# Nanobody mutations against a bacterial pleckstrin homology domain

The surface this nanobody covers on its target, a bacterial pleckstrin homology domain-containing protein, takes in part of the C-terminal helix, the neighboring strands and loops, and a stretch near the N-terminus. All structures and outcomes here come from a prediction model, and none has been tested experimentally.

Target sequence: MANLFNGLLGNYSEVSPAELKSQYGMYLMPDEKIEMGFKLIRDSFIITDERIILIDHQGVTGKKTRVASISLESIYEVTMETAGTGFDDSEITIHYIQSPYFKSNNVQVSSYKFEFGKKFNVQPIYVALLTLAHQNHKRLNA

Starting nanobody: DVQLQASGGGSVQAGGSLRLSCVASQNFSDFLATGWYRQVPGSQRERVALIFLELYFDAGSVEGRFTISRDNAKNSIYLQMNNLKPEDSAVYYCRAAFGRSYWGQGTQVTVSS

In silico complex, binder last:
């Protein structure tokens, strides 16, 4: 059971934490550790022990870089969408609370969509993020 | 604060097995990342096994010989190390993290040829 998942996250889009730290380490908070990350077609995202870091290389020259952050504790819902039989051409949308007060009656929410390559199996990542969202619901409603 | 206590290190001949244990002051399911790392003098700590977002990973460098497990009822994680080689000799550390890292004190593993 424990080894069932170690091969699924070694797909061709996954990049080692050491390589990601070499390239993007200037964006980390003190003591923040990169746990995993992926290079997508136009962007990269990095999952740390605190947040998801979204890096988008924009502009004609490629010199404009957009760096965005989604706190793992702010994630409340995750959706997955496939274009066919479930493993090719899939999307994951992360829904998160954007406002600073998570227990407010007047929260702002947002979402971010990740598009994966046709051969990437998104289901393990969907289940992992869904589990996190469920844990966040328990924490916020406790 | 979170306290971690690692144990189970020792000396073993090549081909042998050891099981490391790490007991925490709270449930490991409270953390997003928990795992085992090892370090030899002069090198950085190397991750050898991880539970992250409820997914289980091992390092390619251990060639499938190490298995991490978690027992939430005992506030414990384990590292089962099989078919040990001299290059596995190191100080092994457990870690739990959510926003910050908490580390156990190391436990020495020595594998003689």
């Amino acid at each position: 059971m424990a080894n069932l998942f170690n091969g699924l996250l070694g797909n061709y889009s996954e990049v080692s934490p050491a390589e990601l730290k070499s390239q993007y380490g200037m964006y980390l908070m003190p003591d923040e550790k990169i746990e995993m990350g992926f290079k997508l077609i136009r962007d990269s995202f990095i999952i740390t022990d605190e947040r998801i870091i979204l890096i988008d290389h924009q502009g004609v020259t490629g010199k404009k870089t957009r760096v965005a952050s989604i706190s793992l504790e702010s994630i409340y819902e995750v959706t997955m969408e496939t274009a066919g039989t479930g493993f090719d051409d899939s999307e994951i949308t992360i829904h998160y609370i954007q406002s600073p007060y998570f227990k407010s009656n007047n929260v702002q929410v947002s979402s971010y969509k990740f598009e994966f390559g046709k051969k990437f199996n998104v289901q393990p990542i969907y289940v992992a993020l869904l589990t996190l969202a469920h844990q966040n619901h328990k924490r916020l409603n406790a | 604060d979170v306290q971690l206590q690692a144990s189970g290190g020792g000396s073993v001949q090549a081909g042998g097995s050891l099981r490391l244990s790490c007991v925490a002051s709270q449930n490991f399911s409270d953390f997003l990342a928990t795992g085992w790392y090892r370090q030899v003098p002069g090198s950085q700590r190397e991750r050898v096994a991880l539970i992250f977002l409820e997914l289980y990973f091992d390092a390619g460098s251990v060639e499938g010989r190490f298995t991490i497990s978690r027992d939430n009822a005992k506030n414990s994680i384990y590292l089962q190390m099989n078919n040990l080689k001299p290059e596995d000799s190191a100080v092994y550390y457990c870690r739990a993290a959510f926003g910050r890292s908490y580390w156990g004190q190391g436990t020495q593993v020595t594998v003689s040829s």

Residues are numbered sequentially along each chain, not by an antibody scheme. Each step mutates the baseline, the best design so far, and is compared with it. The first baseline is the starting nanobody, which the model cannot place on the target with confidence.

## Step 1: Y56F

Variant Y56F has lower predicted affinity than the baseline. The mutation removes a hydroxyl from the binder's CDR2. Neither design has a reliable placement, so contacts cannot explain the difference. Tyr56 stays.

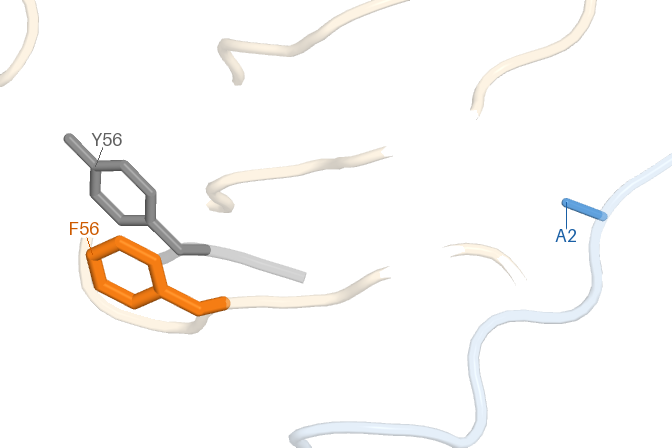
Y56F near target Ala2, with the old side chain in gray, the new one in orange and target residues in blue. These views use one predicted model apiece and draw its polar contacts as dashes; the text goes by what most predictions agree on, which may be fewer bonds.

## Step 2: F52S

Looking at F52S, the predicted verdict on binding is unfavorable. A large nonpolar ring in CDR2 becomes a small polar group, which may leave less surface to bury, but the placement is uncertain both before and after. The baseline keeps Phe52.

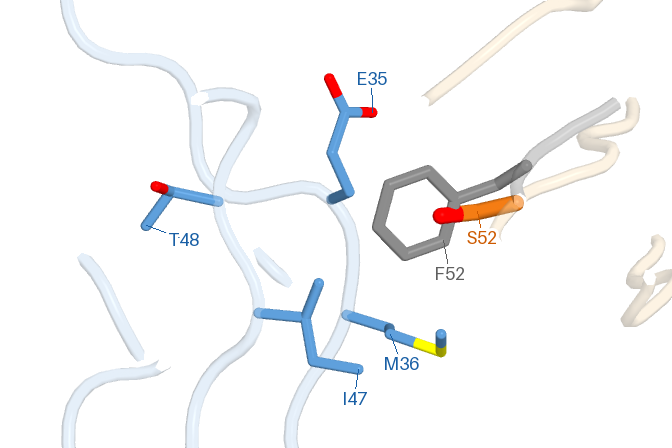
F52S with target Glu35, Met36, Ile47 and Thr48.

## Step 3: E54T

Predicted binding, given E54T, rises. The nanobody now has a defined position, in which its CDR2 residue Thr54 rests against Val127 and Thr131 of the target's C-terminal helix and hydrogen-bonds to the backbone of Ala128. Threonine offers both a methyl group and a hydroxyl, which probably suits this largely nonpolar face better than a long, charged glutamate. E54T enters the baseline.

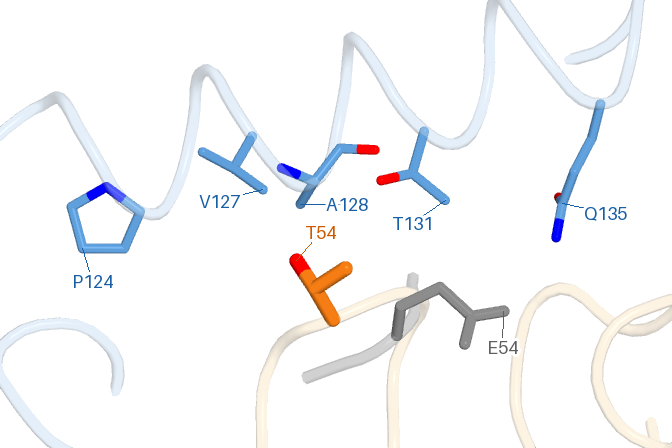
E54T with target Pro124, Val127, Ala128, Thr131 and Gln135.

## Step 4: L53F/R95K

For L53F/R95K, the model expects binding to fall sharply. In the baseline, the binder's Leu53 (CDR2) lies against target Ala128 and Leu132, while its Arg95 (CDR3) touches target Lys33 and forms salt bridges with Glu35 and Asp49. The variant can no longer be placed reliably. A ring might crowd the helix, or lysine might not reproduce arginine's pairing, but the two effects cannot be separated. Neither mutation is kept.

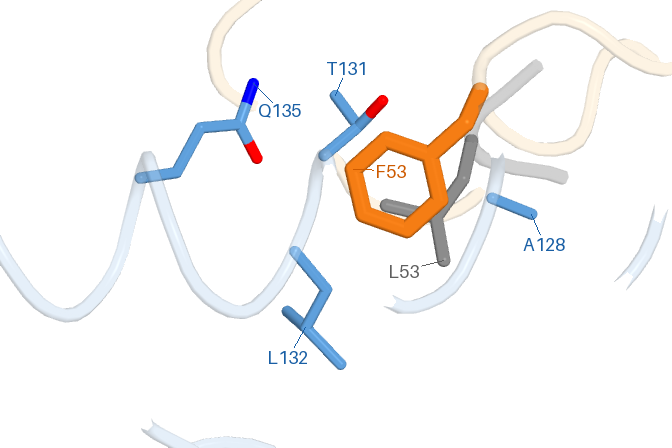
L53F with target Ala128, Thr131, Leu132 and Gln135.

## Step 5: L55M

The predicted change in binding for L55M is a decrease. The binder's Leu55, in CDR2, sits among target Met36, Pro124 and Ala128, linking a strand to the helix. With methionine the placement becomes uncertain. Both residues are hydrophobic, so leucine's compact, branched shape may be what matters. Leu55 stays.

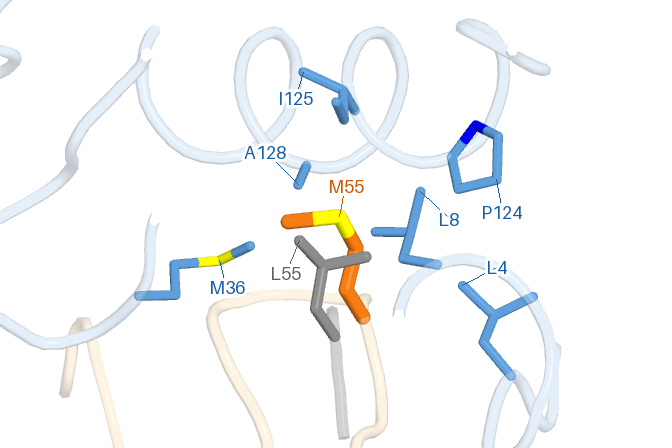
L55M with target Leu8, Met36, Pro124, Ile125 and Ala128.

## Step 6: T54I

Variant T54I shows reduced predicted affinity relative to the baseline. Isoleucine keeps threonine's branching but is larger and lacks the hydroxyl, and the model loses its defined placement. The binder's Thr54 probably owes its advantage to the hydrogen bond with the target's Ala128 backbone, to its snug size beside Val127 and Thr131, or to both. It is retained.

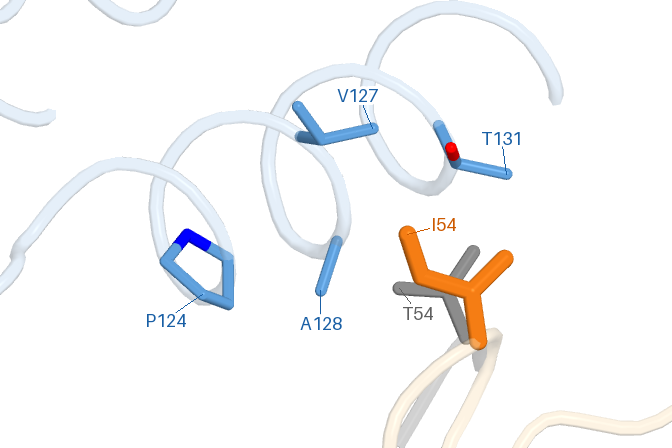
T54I with target Pro124, Val127, Ala128 and Thr131.

## Step 7: L50I

Looking at L50I, the computed verdict is unfavorable. The binder's Leu50, in CDR2, only grazes target Glu35, yet its isomer leaves the complex without a dependable arrangement. So light a contact does not explain the result. Leu50 stays.

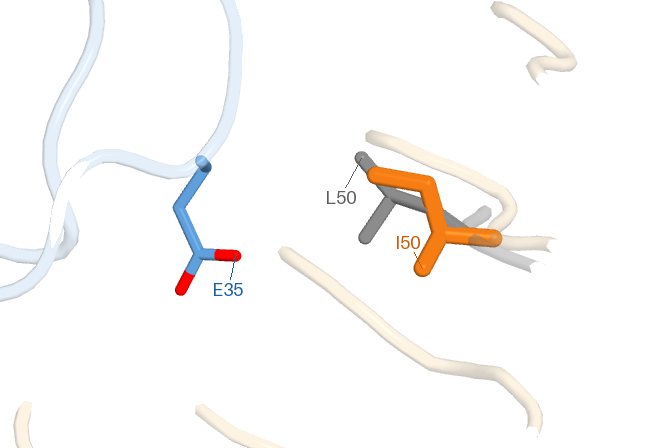
L50I with target Glu35.

## Step 8: L55Y

Modelled binding, given L55Y, drops steeply. The binder's leucine contacts with target Met36, Pro124 and Ala128 give way to an uncertain placement. Read alongside L55M, this suggests a site that fits leucine closely, tolerating a flexible chain poorly and a bulky, polar-tipped ring still less. The baseline is unchanged.

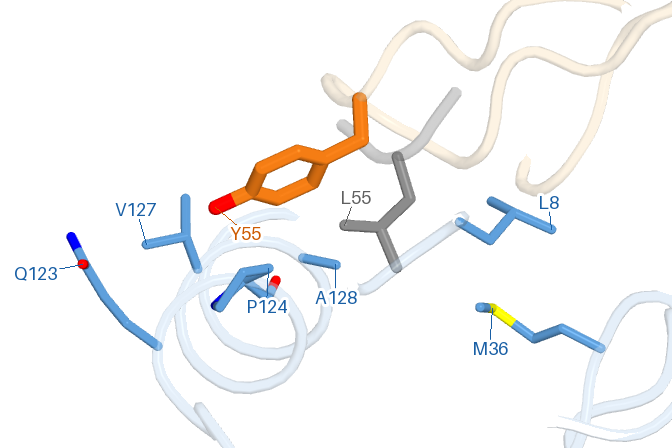
L55Y with target Leu8, Met36, Gln123, Pro124, Val127 and Ala128.

## Step 9: D58Y

For D58Y, the model expects binding to rise. Neither aspartate nor tyrosine at this CDR2 position holds a persistent contact with the target, so contacts do not account for the gain. Removing a negative charge may help indirectly. D58Y is carried forward.

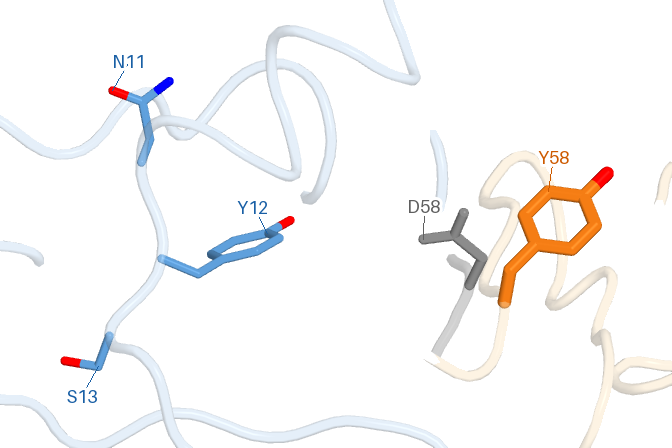
D58Y with target Asn11, Tyr12 and Ser13.

## Step 10: F52L

The predicted change in binding for F52L is an increase. The binder's Phe52 lies against target Glu35, Met36 and Ile47, and leucine keeps Glu35 and Met36 while giving up Ile47. Elsewhere, the binder's Phe98 in CDR3 gains contact with target Leu72. A smaller side chain that is still hydrophobic may let the nanobody seat better as a whole. F52L joins the baseline.

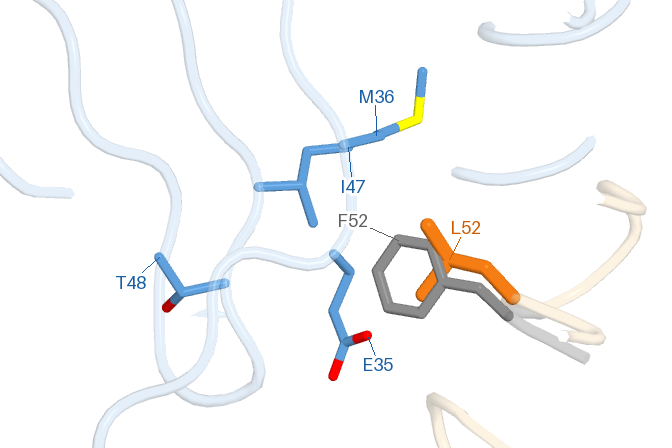
F52L with target Glu35, Met36, Ile47 and Thr48.

## Step 11: L52Y

Variant L52Y has weaker predicted affinity than the baseline. Tyrosine keeps contact with target Glu35 but trades Met36 for Ile47, and the nanobody shifts. Binder Leu32 moves from target Asp49 to Leu132, and binder Arg47 and Phe57 reach target Glu14, by a salt bridge and by packing respectively. Binder Phe98 loses target Leu72. The ring seems to push the nanobody into a poorer fit despite the new contacts. Leu52 stays.

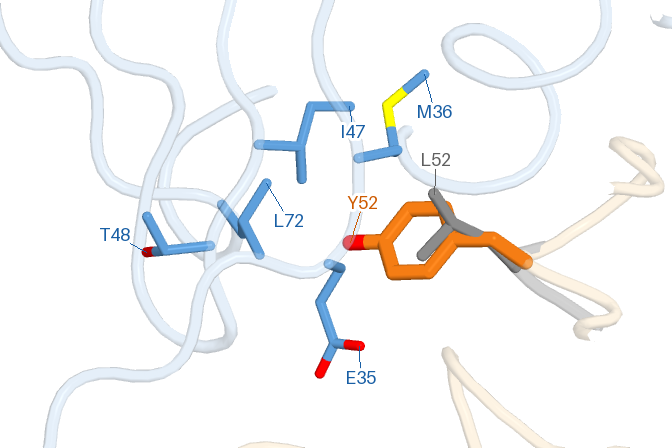
L52Y with target Glu35, Met36, Ile47, Thr48 and Leu72.

## Step 12: Y56D

Looking at Y56D, the predicted verdict goes against the variant. The binder's Tyr56 brushes target Leu8, whereas aspartate makes equally faint contact with Asn3 and Asn6. Binder Arg47 gains a salt bridge to target Glu14 and contact with Pro17, and binder Leu52 reaches target Ile47. These contacts do not explain the decline, though a charge may be unwelcome near the target's nonpolar Leu8. Tyr56 is retained.

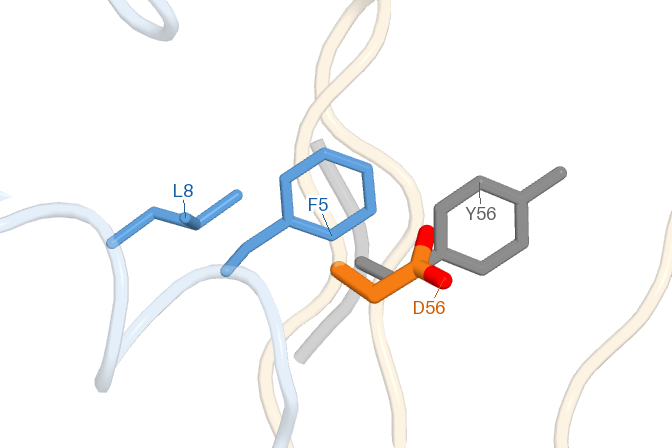
Y56D with target Phe5 and Leu8.

## Step 13: F57Y/R95D

Predicted binding, given F57Y/R95D, rises. In the binder's CDR2, Phe57 touches target Leu8 and Met36, while Tyr57 lies against Gly7 and Leu8. In CDR3, the charge reversal replaces Arg95's salt bridges to target Glu35 and Asp49 with one from Asp95 to target Lys33, at the price of sitting near the like-charged Glu35.

The binder's framework Arg47 now pairs with target Glu35, which may offset that repulsion. In CDR1, binder Asp30 gains a backbone hydrogen bond to target Arg139, and binder Leu32 moves from target Asp49 to Ile47. Neither mutation is tested alone, so the credit belongs to the pair, and both enter the baseline.

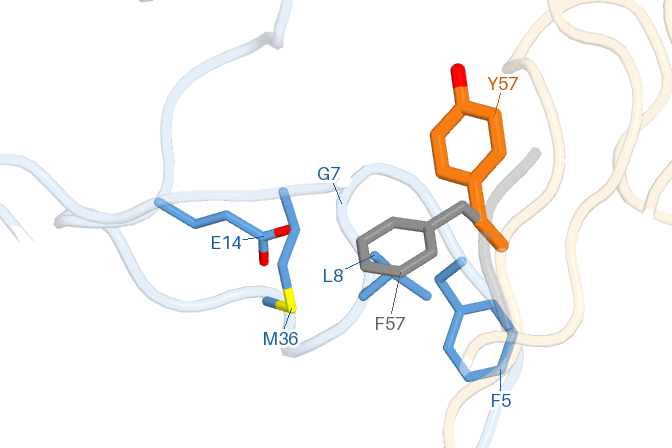
F57Y with target Phe5, Gly7, Leu8, Glu14 and Met36.

## Step 14: L52P

For L52P, the model expects binding to fall a long way. The binder's Leu52 now contacts target Leu8, Glu35 and Met36, but with proline no reliable placement remains. Proline has less reach and restricts the backbone, so it may both lose this packing and distort CDR2. It is discarded.

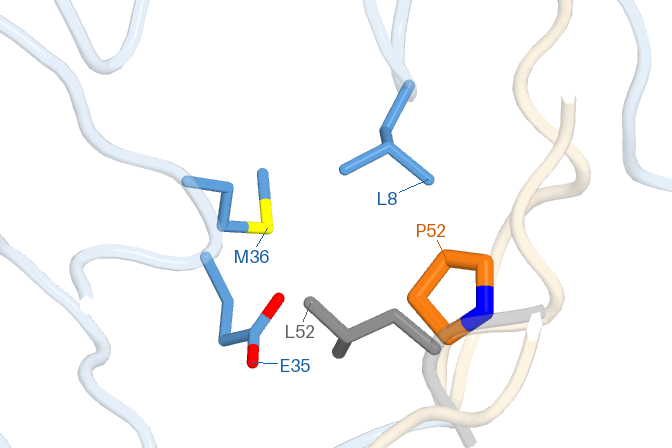
L52P laid onto the earlier design's pose, with target Leu8, Glu35 and Met36.

## Step 15: Y58W

The predicted change in binding for Y58W is a decrease. At this binder position, tyrosine and tryptophan both just skim target Asn6. The larger ring adds no real packing, and the contacts leave the loss unexplained. Tyr58 stays.

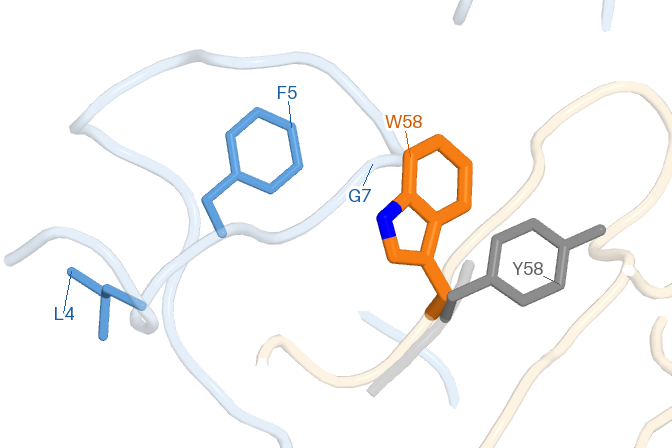
Y58W with target Leu4, Phe5 and Gly7.

## Step 16: F98Y

Variant F98Y falls below the baseline in predicted affinity. The binder's Phe98 nestles against target Leu72, Glu73, Leu132 and Arg139. Tyrosine keeps Leu72 and Arg139 and adds hydrogen bonds to Asn136 and Arg139, but loses Glu73 and Leu132. The new bonds apparently do not repay the lost packing and the cost of taking a hydroxyl out of water. Phe98 is retained.

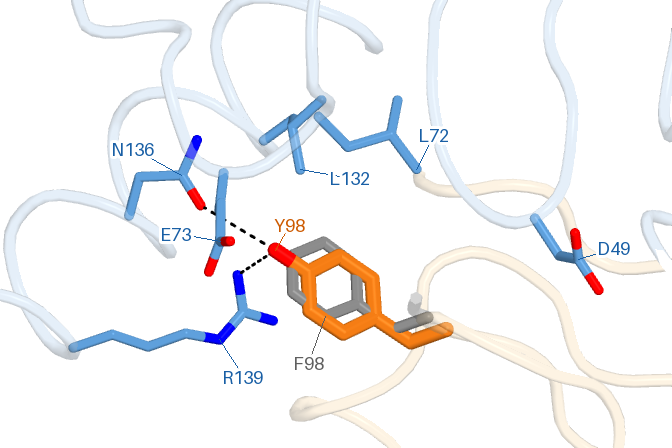
F98Y with target Asp49, Leu72, Glu73, Leu132, Asn136 and Arg139.

## Step 17: L52R

Looking at L52R, the predicted verdict is strongly unfavorable. The binder's leucine contacts with target Leu8, Glu35 and Met36 give way to an uncertain placement. Although Glu35 is a potential salt-bridge partner, a long, charged chain probably fits badly beside the nonpolar Leu8 and Met36. Leu52 stays.

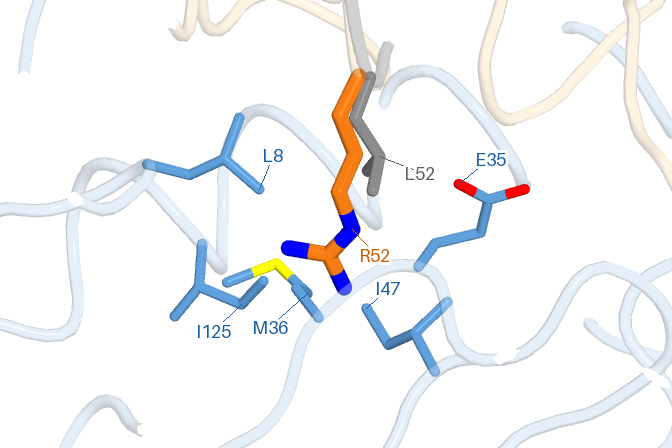
L52R laid onto the earlier design's pose, with target Leu8, Glu35, Met36, Ile47 and Ile125.

## The resulting design

The best design is the baseline from step 13, carrying F52L/E54T/F57Y/D58Y/R95D. It is predicted to bind far better than the starting nanobody, and the model is confident in its interface.

Final nanobody: DVQLQASGGGSVQAGGSLRLSCVASQNFSDFLATGWYRQVPGSQRERVALILLTLYYYAGSVEGRFTISRDNAKNSIYLQMNNLKPEDSAVYYCDAAFGRSYWGQGTQVTVSS

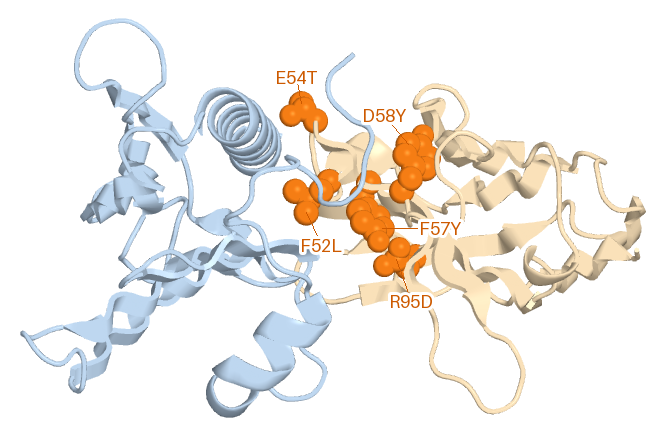
The whole final complex, with the target in pale blue, the binder in pale orange and side chains that differ from the start as orange spheres.

## What the predictions favor on this target

The predictions favor a CDR2 of compact, mostly nonpolar side chains between the target's N-terminal stretch, Met36 and C-terminal helix. Leucine does best at binder position 52, against target Leu8, Glu35 and Met36, and at 55, against target Leu8, Leu9, Met36, Pro124 and Ala128. Position 54 prefers threonine, which both packs and hydrogen-bonds to the helix. Binder Leu53 covers target Ala128 and Leu132, though it is never varied alone.

In CDR3, the model prefers a plain aromatic ring at 98, between target Leu72 and Leu132. The charged patch is met by complementary pairs: binder Asp95 with target Lys33, and binder Arg47 with target Glu35. Asp95 is supported only together with Tyr57. Hydrogen bonds untested by mutation complete the interface, from binder Ser29 and Asp30 to target Gln135 and Arg139, from binder Tyr37 to target Lys33, and from binder Gly99 and Ser101 to target Asp49.

The predictions argue against rings, serine, proline or arginine at binder position 52, glutamate or isoleucine at 54, methionine or tyrosine at 55, and an added hydroxyl at 98. They also favor keeping the binder's Leu50, Tyr56 and Tyr58, even though these residues have little direct contact with the target.